# Questions for a nanobody on a *Clostridium* enzyme

The target is a putative quinol monooxygenase from *Clostridium*, possibly one domain of it: MAFIIVAQHELKNDKINDFIHSLKPLIDETRCSHEGCVNYELFQDLENPALITMIEEWKDQDALDKHMQSLLFKKTIAEFGEYLKAPVRINRYQRV

The starting nanobody, numbered straight along the chain: EVQLVESGGGLVQAGGSLRLSCVASGITSLGGQAAWYRQPPGNERDWVATIYGSITVYADSVKGRFTVSRDNAKNTLYLQMNSLEPEDTATYYCWDDKRDIWGQGTLVTVSS

This is the structural model for those sequences.
């Protein structure tokens, strides 16, 4: 069953643009090549510019698991310590 | 009742190592996202490291020296701290994302 991931990233103030740019290759690969990706899109909060949220939709858990095991995903998140000031907040949803 | 209990803190000389443990009781599995934070004396609480599944992320200040890991069978989160420096002196807390709960903390003091 398809489901939604909302992943909120709280960033260091001087790293916001660097973080956004660092994610572009992963976004492109995920949309183009990661089977079962229905949507993968990055948003900036209008009131808090340091809050950058990825909203994702996946066909099933196997698709998300393969995405997270990909080389580019692992390389991208390995560098998050430079950008984040807090753990990523992750919530999972289904449509009602 | 759900609780997180940290242990393993103490006094250690610079260059030394410590391993911290965080044991979850109740229905908090620590199977989702969990993290270590620290609060240096007189300072704000700072994020140290995160674990989510097989994914680990480290703050720049500890990367290469600290390792977070988890034993799901024991509901235990670990922080291996190597090459400790006086700046690592702090009360260390574990945090569980699912329930947004904290442990009581364990004090680490690194002497020169």

Every structure and every statement about binding below comes from computation, not from a laboratory measurement.

## 1. What happens when Leu30→Asp, Gly53→Tyr, Ile55→Val and Asp97→Gln go in together?

In the starting binder, Leu30 (first loop, CDR1) and Gly53 (second loop, CDR2) have no steady contact with the target. Ile55 in CDR2 rests against the target's Phe73 and Ile77, and Asp97 in the third loop, CDR3, only grazes its Ile90.

The combination ranks better in the model and becomes the template. Val55 now sits against Met68 and Phe73, while Gln97 lies along Arg89 and Ile90 and hydrogen-bonds to Asn91 and to the backbone of Ile90. Tyr53 lightly meets Arg92, and Asp30 still touches nothing. Gln97 offers the most visible new contacts, probably because its longer amide side chain can both reach and hydrogen-bond, but the four replacements can't be credited separately.

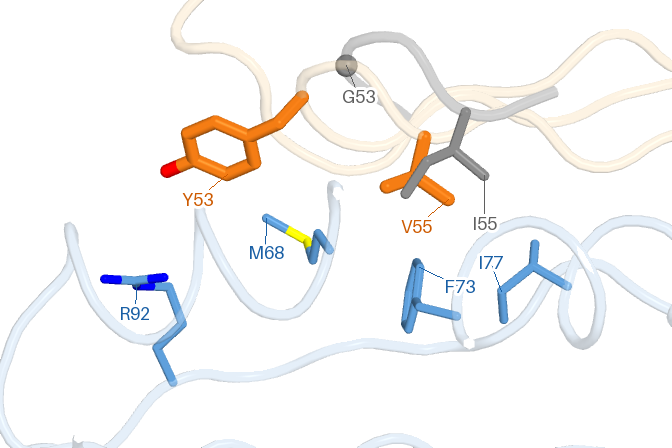
Ile55→Val and Gly53→Tyr beside the target's Met68, Phe73, Ile77 and Arg92, with the old side chains gray, the new ones orange and the target's residues blue. Only one of the repeated predictions is pictured each time, with dashes for its possible hydrogen bonds; a bond that most other predictions lack is treated as absent in the text.

## 2. Can the second loop take Tyr52→Phe, Tyr53→His and Tyr58→Ser, with Asp100→Tyr in the third?

Tyr52 does the most here: it lies against the target's Met68 and Ile90 and hydrogen-bonds to Arg92. Tyr53 and Tyr58 make only slight contact, with Arg92 and Gly81, and Asp100 makes none that is steady.

Predicted affinity is far lower, and the template stays as it was. The model no longer places this binder with confidence, so its new contacts can't be read. Phe52 lacks the hydroxyl of tyrosine, which may cost the Arg92 bond, but three other replacements share the blame.

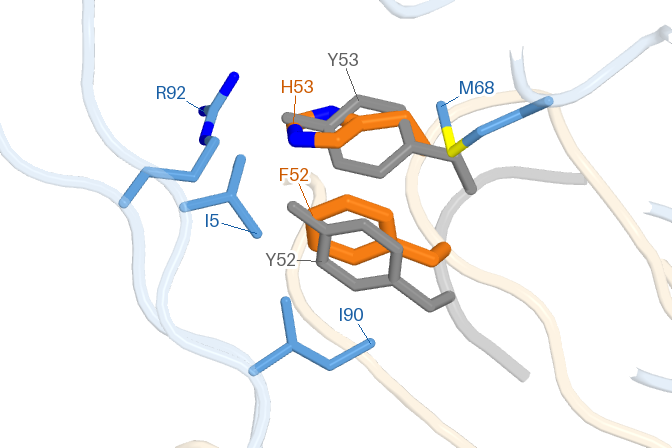
Tyr52→Phe and Tyr53→His near the target's Ile5, Met68, Ile90 and Arg92.

## 3. What if Gln33→Ser, Ala35→Tyr, Tyr52→Thr and Gln97→Ser are made at once?

All four positions are in use. The side chain of Gln33 (CDR1) hydrogen-bonds to the backbone of the target's Val88, and Ala35 (CDR1) rests on Pro87. Tyr52 and Gln97 hold the contacts already described.

This version underperforms the template in silico by a wide margin and is dropped. Again there is no trustworthy placement to inspect. Three of the new side chains are shorter and one is much bulkier, so lost reach and crowding are both plausible causes.

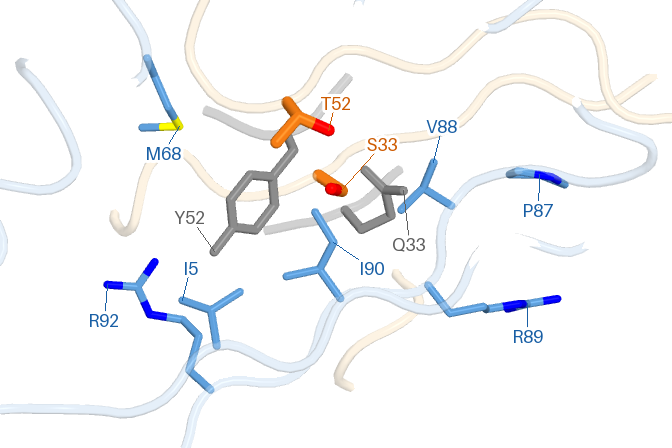
Tyr52→Thr and Gln33→Ser, with the target's Ile5, Met68, Pro87, Val88, Arg89, Ile90 and Arg92.

## 4. Do Thr28→Ile, Asp30→Phe, Tyr52→Phe and Gln97→Glu suit this surface?

Thr28 and Asp30, both in CDR1, have no steady contact with the target. Tyr52 bonds to Arg92 and Gln97 to Asn91, and both also touch Ile90.

The variant ranks far worse by prediction, so the template holds. Ile28 and Phe30 still touch nothing. Phe52 keeps Ile90 but loses Met68 and Arg92, and Glu97 keeps only its hydrogen bond to the backbone of Ile90. Elsewhere, Ala35 and Thr50 come away from Pro87, and Asp60 loses its bond to the backbone of Glu82. The missing hydroxyl at 52 likely explains the lost Arg92 bond, though not necessarily the whole drop.

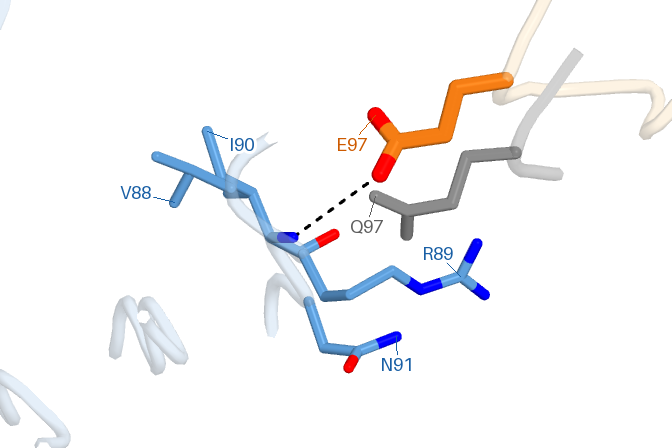
Gln97→Glu beside the target's Val88, Arg89, Ile90 and Asn91.

## 5. Does Tyr58→Thr matter at the edge of the second loop?

Tyr58 sits near the end of CDR2 and has only a glancing contact with the target's Gly81. This replacement is made alone.

It outperforms the template in silico and takes its place. Yet Thr58 grazes Gly81 just as lightly, and Asp60 loses its hydrogen bond to the backbone of Glu82. The contacts therefore don't explain the gain.

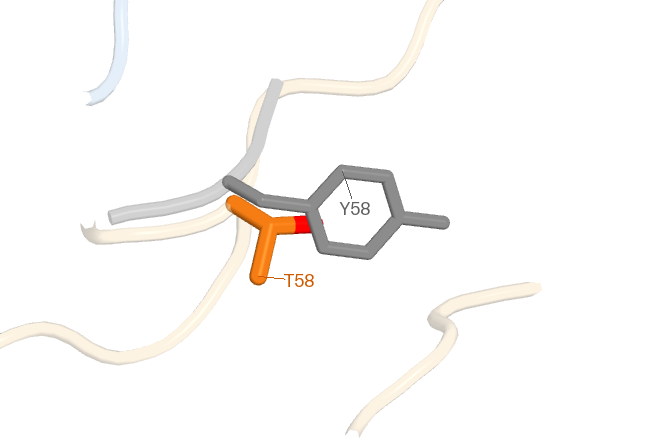
Tyr58→Thr, with no target residue close enough to be drawn.

## 6. Can aromatic rings serve at both positions in Tyr52→Phe and Gln97→Phe?

Tyr52 still touches Met68 and Ile90 and bonds to Arg92. Gln97 still lies on Arg89 and Ile90, with hydrogen bonds to Asn91 and the backbone of Ile90.

The pair ranks worse in the model, and the template is unchanged. Phe52 holds on to Ile90 alone. Phe97 lies against Arg89 and Asn91 without hydrogen bonds, and Tyr53 gains Leu64. Phenylalanine's side chain can't hydrogen-bond, so the likely cost is lost polar contact, at one position or both.

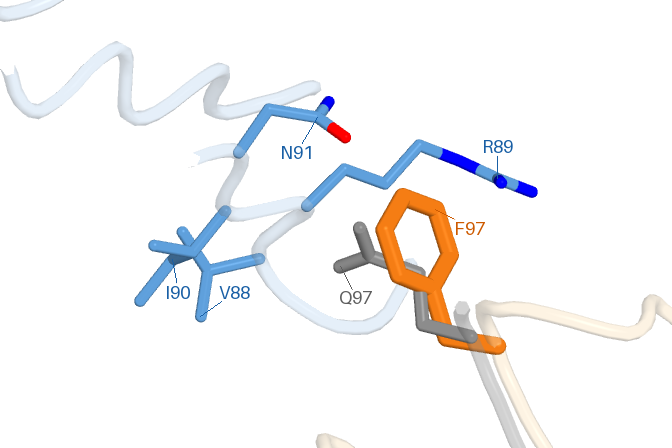
Gln97→Phe beside the target's Val88, Arg89, Ile90 and Asn91.

## 7. How do Gln33→Asn, Tyr53→Ser, Val57→Asp and Gln97→Arg fare as a set?

Gln33 bonds to the backbone of Val88, and Val57 in CDR2 sits against the target's Phe80. In the current template Tyr53 touches Gln61 and Met68 and hydrogen-bonds to Arg92. Gln97 has its usual contacts with Arg89, Ile90 and Asn91.

Predicted affinity falls a long way, and nothing is carried forward. The placement isn't reliable enough to list new contacts. Two charges are a reasonable suspicion: Asp57 would face greasy Phe80, and Arg97 would come near the target's own Arg89. The set can't tell them apart.

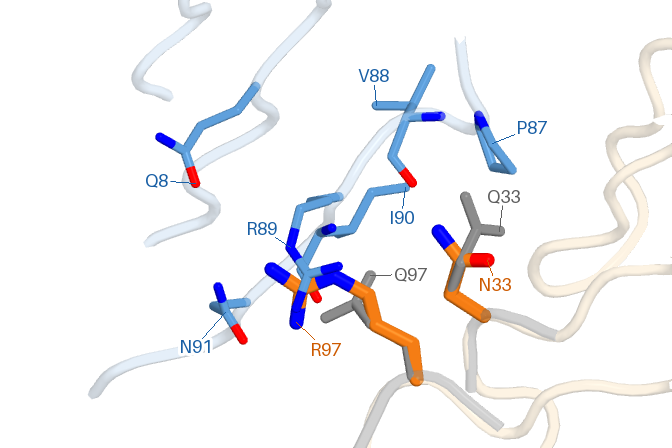
Gln97→Arg and Gln33→Asn, the variant laid onto the earlier design's pose, with the target's Gln8, Pro87, Val88, Arg89, Ile90 and Asn91.

## 8. Is there room for a polar side chain in Ala35→Asn?

Ala35, in CDR1, rests on the target's Pro87. Nothing else changes in this step.

The single replacement ranks worse by prediction, and the template keeps its alanine. Asn35 still meets Pro87 and Gln33 gains contact with Val88, but Thr50 leaves Pro87, Tyr52 loses its bond to Arg92, and Gln97 loses its bond to the backbone of Ile90. Asparagine is larger and more polar than alanine, which may be enough to disturb these neighbors.

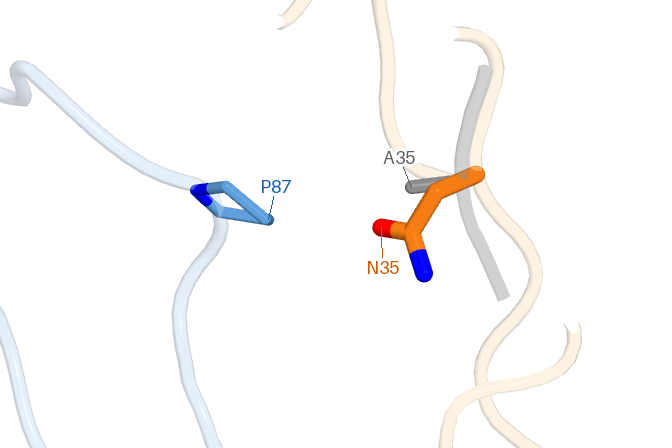
Ala35→Asn beside the target's Pro87.

## 9. How much does the large side chain count in Tyr53→Ser?

Tyr53 in CDR2 touches Gln61 and Met68 and hydrogen-bonds to Arg92. It is replaced alone.

The two versions are level in predicted affinity, so the template stays. Ser53 has only a faint contact with Met68 left. Losing so much for so little change suggests that the contacts of Tyr53 contribute modestly.

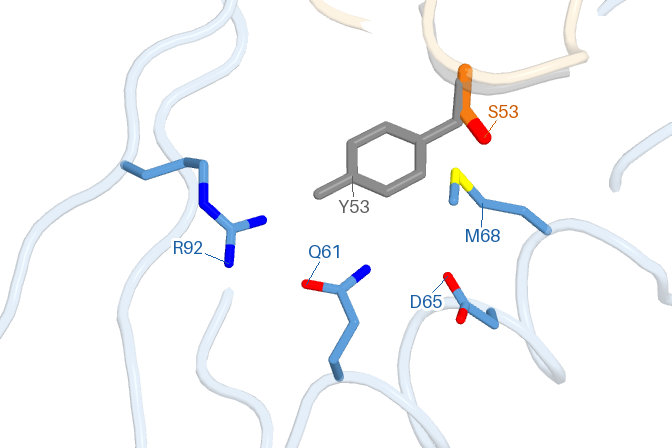
Tyr53→Ser near the target's Gln61, Asp65, Met68 and Arg92.

## 10. Can the third loop trade its side chains through Trp95→Val and Gln97→Leu?

Trp95 lies against the target's Pro87 and Arg89. Gln97 touches Arg89 and Ile90 and bonds to Asn91 and the backbone of Ile90.

In silico this pair neither outperforms nor underperforms the template, which remains in place. Val95 has no steady contact. Leu97 sits on Pro87, and its own backbone hydrogen-bonds to Arg89. Gln33 gains a bond to the backbone of Ile90, while Ala35 loses Pro87. The new contacts may offset the old ones, so neither original side chain looks strictly essential.

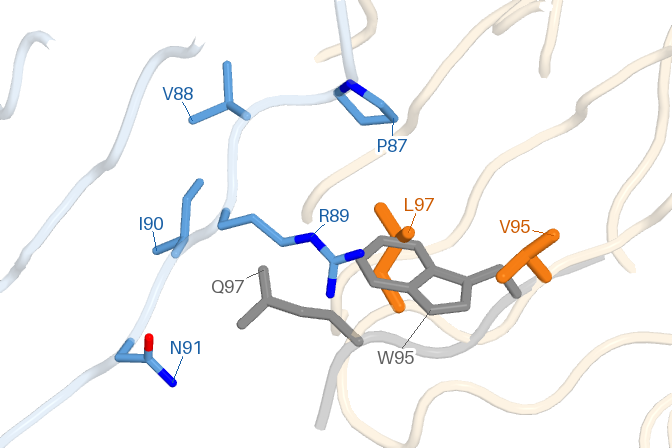
Gln97→Leu and Trp95→Val, with the target's Pro87, Val88, Arg89, Ile90 and Asn91.

## 11. What do Tyr53→Phe and Gln97→Ala change?

Tyr53 has its contacts with Gln61, Met68 and Arg92, and Gln97 its contacts with Arg89, Ile90 and Asn91.

The result ranks far worse in the model and is set aside. Phe53 touches Leu64, Met68 and Arg92, but Ala97 reaches nothing steadily, and Tyr52 loses both Met68 and its Arg92 bond. Alanine is probably too short to stand in for Gln97, although the two replacements aren't separated.

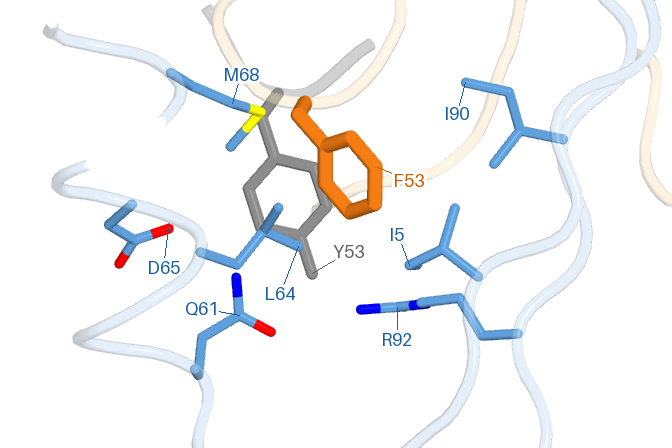
Tyr53→Phe near the target's Ile5, Gln61, Leu64, Asp65, Met68, Ile90 and Arg92.

## 12. Can the greasy patch be trimmed with Val55→Thr and Val57→Ala?

Val55 now touches Met68, Phe73 and Ile77, and Val57 sits on Phe80. All four target residues are hydrophobic.

Predicted affinity is lower, and the valines stay. Thr55 keeps only Met68, Ala57 moves to Ile77, and the whole pose shifts. Trp47 gains Ala78 but loses Ala86 and Pro87, and Ala35 also leaves Pro87. A more polar side chain and a smaller one would both be expected to weaken hydrophobic contact here.

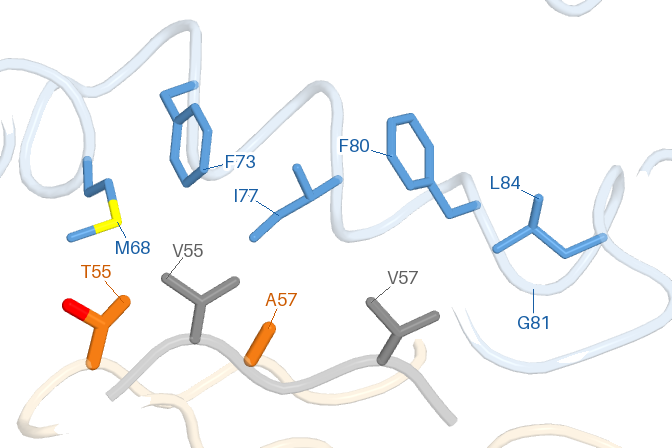
Val55→Thr and Val57→Ala beside the target's Met68, Phe73, Ile77, Phe80, Gly81 and Leu84.

## 13. Does a purely greasy side chain work in Tyr52→Leu, alongside Ala59→Ser?

Tyr52 touches Met68 and Ile90 and bonds to Arg92. Ala59, also in CDR2, only skims Gly81.

Together they underperform badly in silico, and the template is kept. Leu52 retains Ile90 alone, and Ser59 skims Gly81 as before. Val55 loses Met68, Lys63 its bond to the backbone of Ala78, and Gln97 its bond to Asn91. Leucine can't replace tyrosine's hydrogen bond, a likely part of the loss.

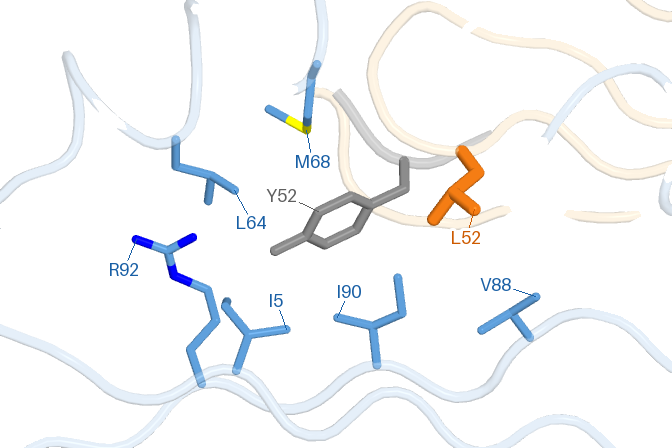
Tyr52→Leu near the target's Ile5, Leu64, Met68, Val88, Ile90 and Arg92.

## 14. What about Ala35→Tyr with Tyr52→Met?

Ala35 rests on Pro87, and Tyr52 serves Met68, Ile90 and Arg92.

The pair ranks far worse by prediction and goes no further. The model gives no dependable placement, so the new contacts are unknown. Tyr35 is much bulkier than alanine, and Met52 can't supply the hydroxyl; either could contribute.

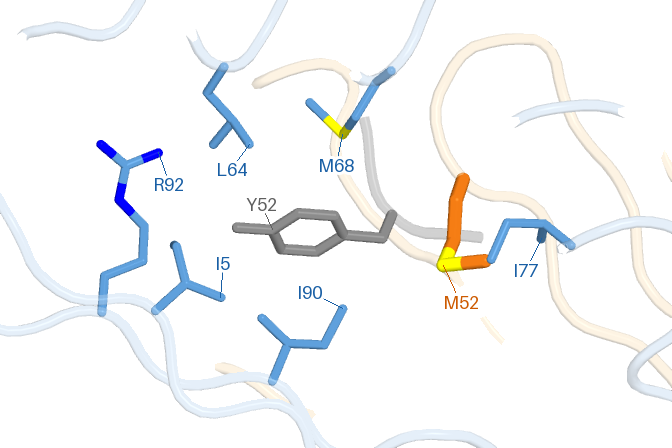
Tyr52→Met near the target's Ile5, Leu64, Met68, Ile77, Ile90 and Arg92.

## 15. Can Ala35→Tyr, Val55→Leu, Thr58→Tyr and Trp95→Met work as a group?

Ala35 touches Pro87, Val55 touches Met68, Phe73 and Ile77, Thr58 grazes Gly81, and Trp95 lies on Pro87 and Arg89.

Modelled binding is much weaker, and the template survives. Tyr35 still meets Pro87, Leu55 keeps Phe73 and Ile77 but not Met68, Tyr58 grazes Gly81, and Met95 touches nothing steadily. Gln33 gains Ile90, while Thr50 loses Pro87 and Tyr52 loses Met68. Bulk at 35 may be disturbing its neighbors, but this group can't prove it.

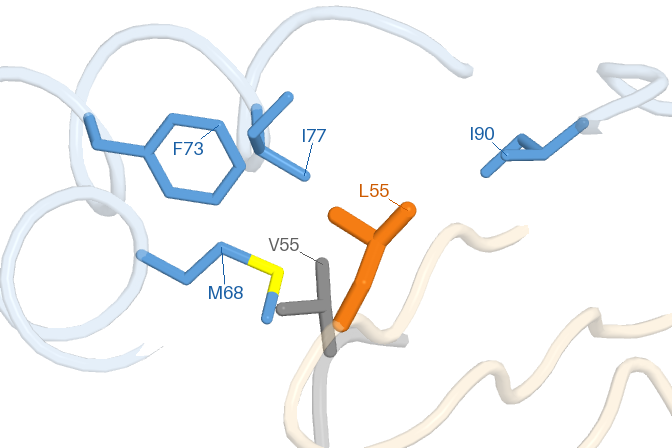
Val55→Leu near the target's Met68, Phe73, Ile77 and Ile90.

## 16. What if position 35 shrinks instead, with Ala35→Gly and Ser54→Asp?

Ala35 rests on Pro87. Ser54, in CDR2, has no steady contact with the target.

This pair outperforms the template in silico and replaces it. Neither Gly35 nor Asp54 has a steady contact, and Gln97 even loses its bond to Asn91. The contacts don't account for the gain, nor do they show which replacement brings it.

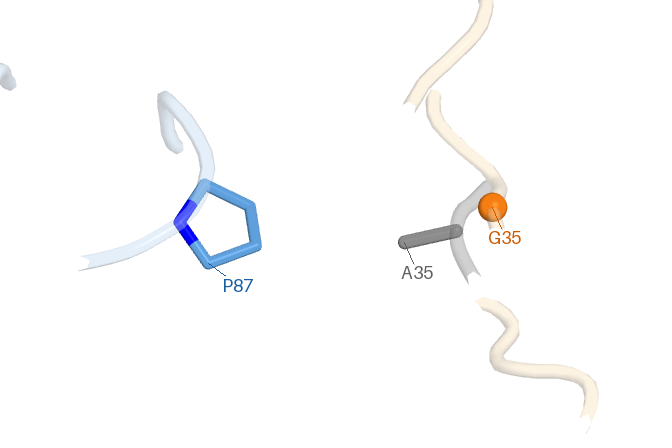
Ala35→Gly beside the target's Pro87.

## 17. Can the second loop be rebuilt with Thr50→Ile, Tyr53→Phe, Val55→His and Val57→Phe?

Thr50 touches Pro87, Tyr53 touches Gln61 and Met68, Val55 touches Met68, Phe73 and Ile77, and Val57 sits on Phe80.

The rebuilt loop ranks far worse in the model, so the template stands. Ile50 loses Pro87 and Phe53 moves to Arg92. His55 turns to polar company, bonding to Asp65 and touching Met68 and Gln69, while Phe57 takes up Phe73 and Ile77. Trp47 loses Leu84 and Ala86, and Tyr52 its Arg92 bond. The valines' sizes probably fit this patch better, though four changes are mixed.

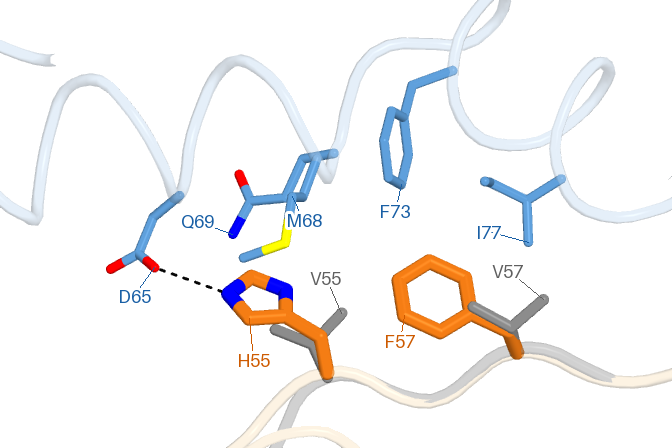
Val55→His and Val57→Phe, the old binder laid onto the new pose, with the target's Asp65, Met68, Gln69, Phe73 and Ile77.

## 18. What do Thr50→Leu and Asp100→Tyr do to the contacts around Arg89?

Thr50 touches Pro87. In this template Asp100, in CDR3, forms a salt bridge with the target's Arg89.

Predicted affinity is far lower, and both replacements are discarded. Leu50 still meets Pro87, but Tyr100 has only faint contact with Arg89 and Asn91, and Tyr52 loses its Arg92 bond. Removing a negative charge that pairs with arginine is a likely cost.

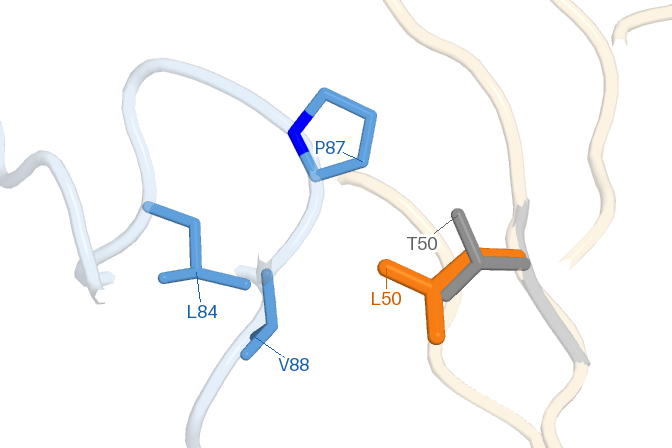
Thr50→Leu beside the target's Leu84, Pro87 and Val88.

## 19. Does a branched side chain suit Tyr52→Ile, together with Ala59→Ile?

Tyr52 again touches Met68 and Ile90 and bonds to Arg92, and Ala59 skims Gly81.

The variant falls far behind the template in predicted ranking and is rejected. Ile52 has just a trace of contact with Ile90, and Ile59 still skims Gly81. Asp54 gains a salt bridge with Lys74, yet Trp47 loses Gly81, Tyr53 loses Gln61 and Val55 loses Met68. Isoleucine has neither tyrosine's ring nor its hydroxyl, which fits the loss.

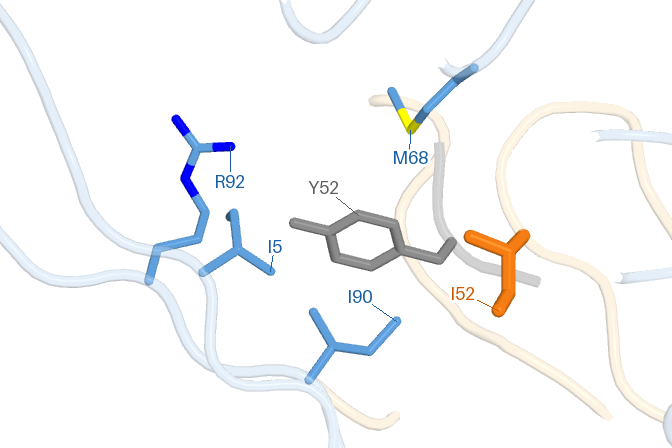
Tyr52→Ile near the target's Ile5, Met68, Ile90 and Arg92.

## Which design stands at the end?

The design from step 16 is the overall best and ranks far better than the starting nanobody in the model: EVQLVESGGGLVQAGGSLRLSCVASGITSDGGQAGWYRQPPGNERDWVATIYYDVTVTADSVKGRFTVSRDNAKNTLYLQMNSLEPEDTATYYCWDQKRDIWGQGTLVTVSS

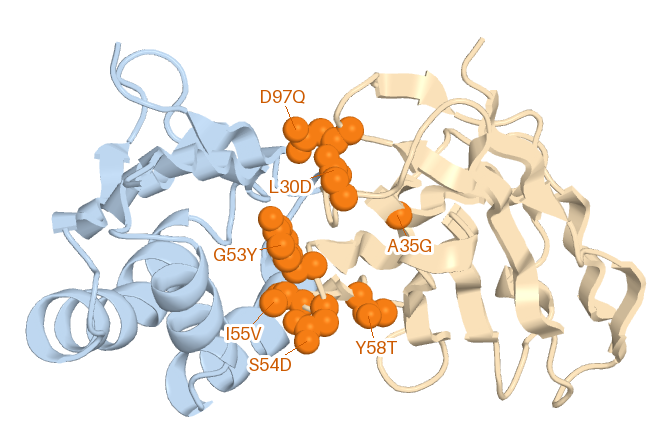
The whole final complex, with the target pale blue, the binder pale orange and the side chains that differ from the start as orange spheres.

## What does this target want from a binder?

The predictions favor tyrosine at 52, where a ring meets Met68 and Ile90 and a hydroxyl can bond to Arg92. Phe, Thr, Leu, Met and Ile all do worse there, though always in company. At 55 and 57 they favor valine against the greasy patch of Met68, Phe73, Ile77 and Phe80; polar, charged or resized side chains appear only in losing combinations.

Position 35 should stay small: asparagine alone does worse, tyrosine appears only in poor combinations, and glycine arrives with a gain shared with Asp54. Asp100 is worth keeping for its charge pairing with Arg89, and Gln33 for its bond to the backbone of Val88, though neither is tested alone.

Other positions are more forgiving. Gln97 suits the polar edge around Arg89 and Ile90, but leucine there, paired with Val95, holds level. Tyr53 can become serine with little change, and threonine at 58 helps for reasons the contacts don't show. The main things to avoid are bulk at 35, charge or polarity in the greasy patch, and the loss of tyrosine at 52.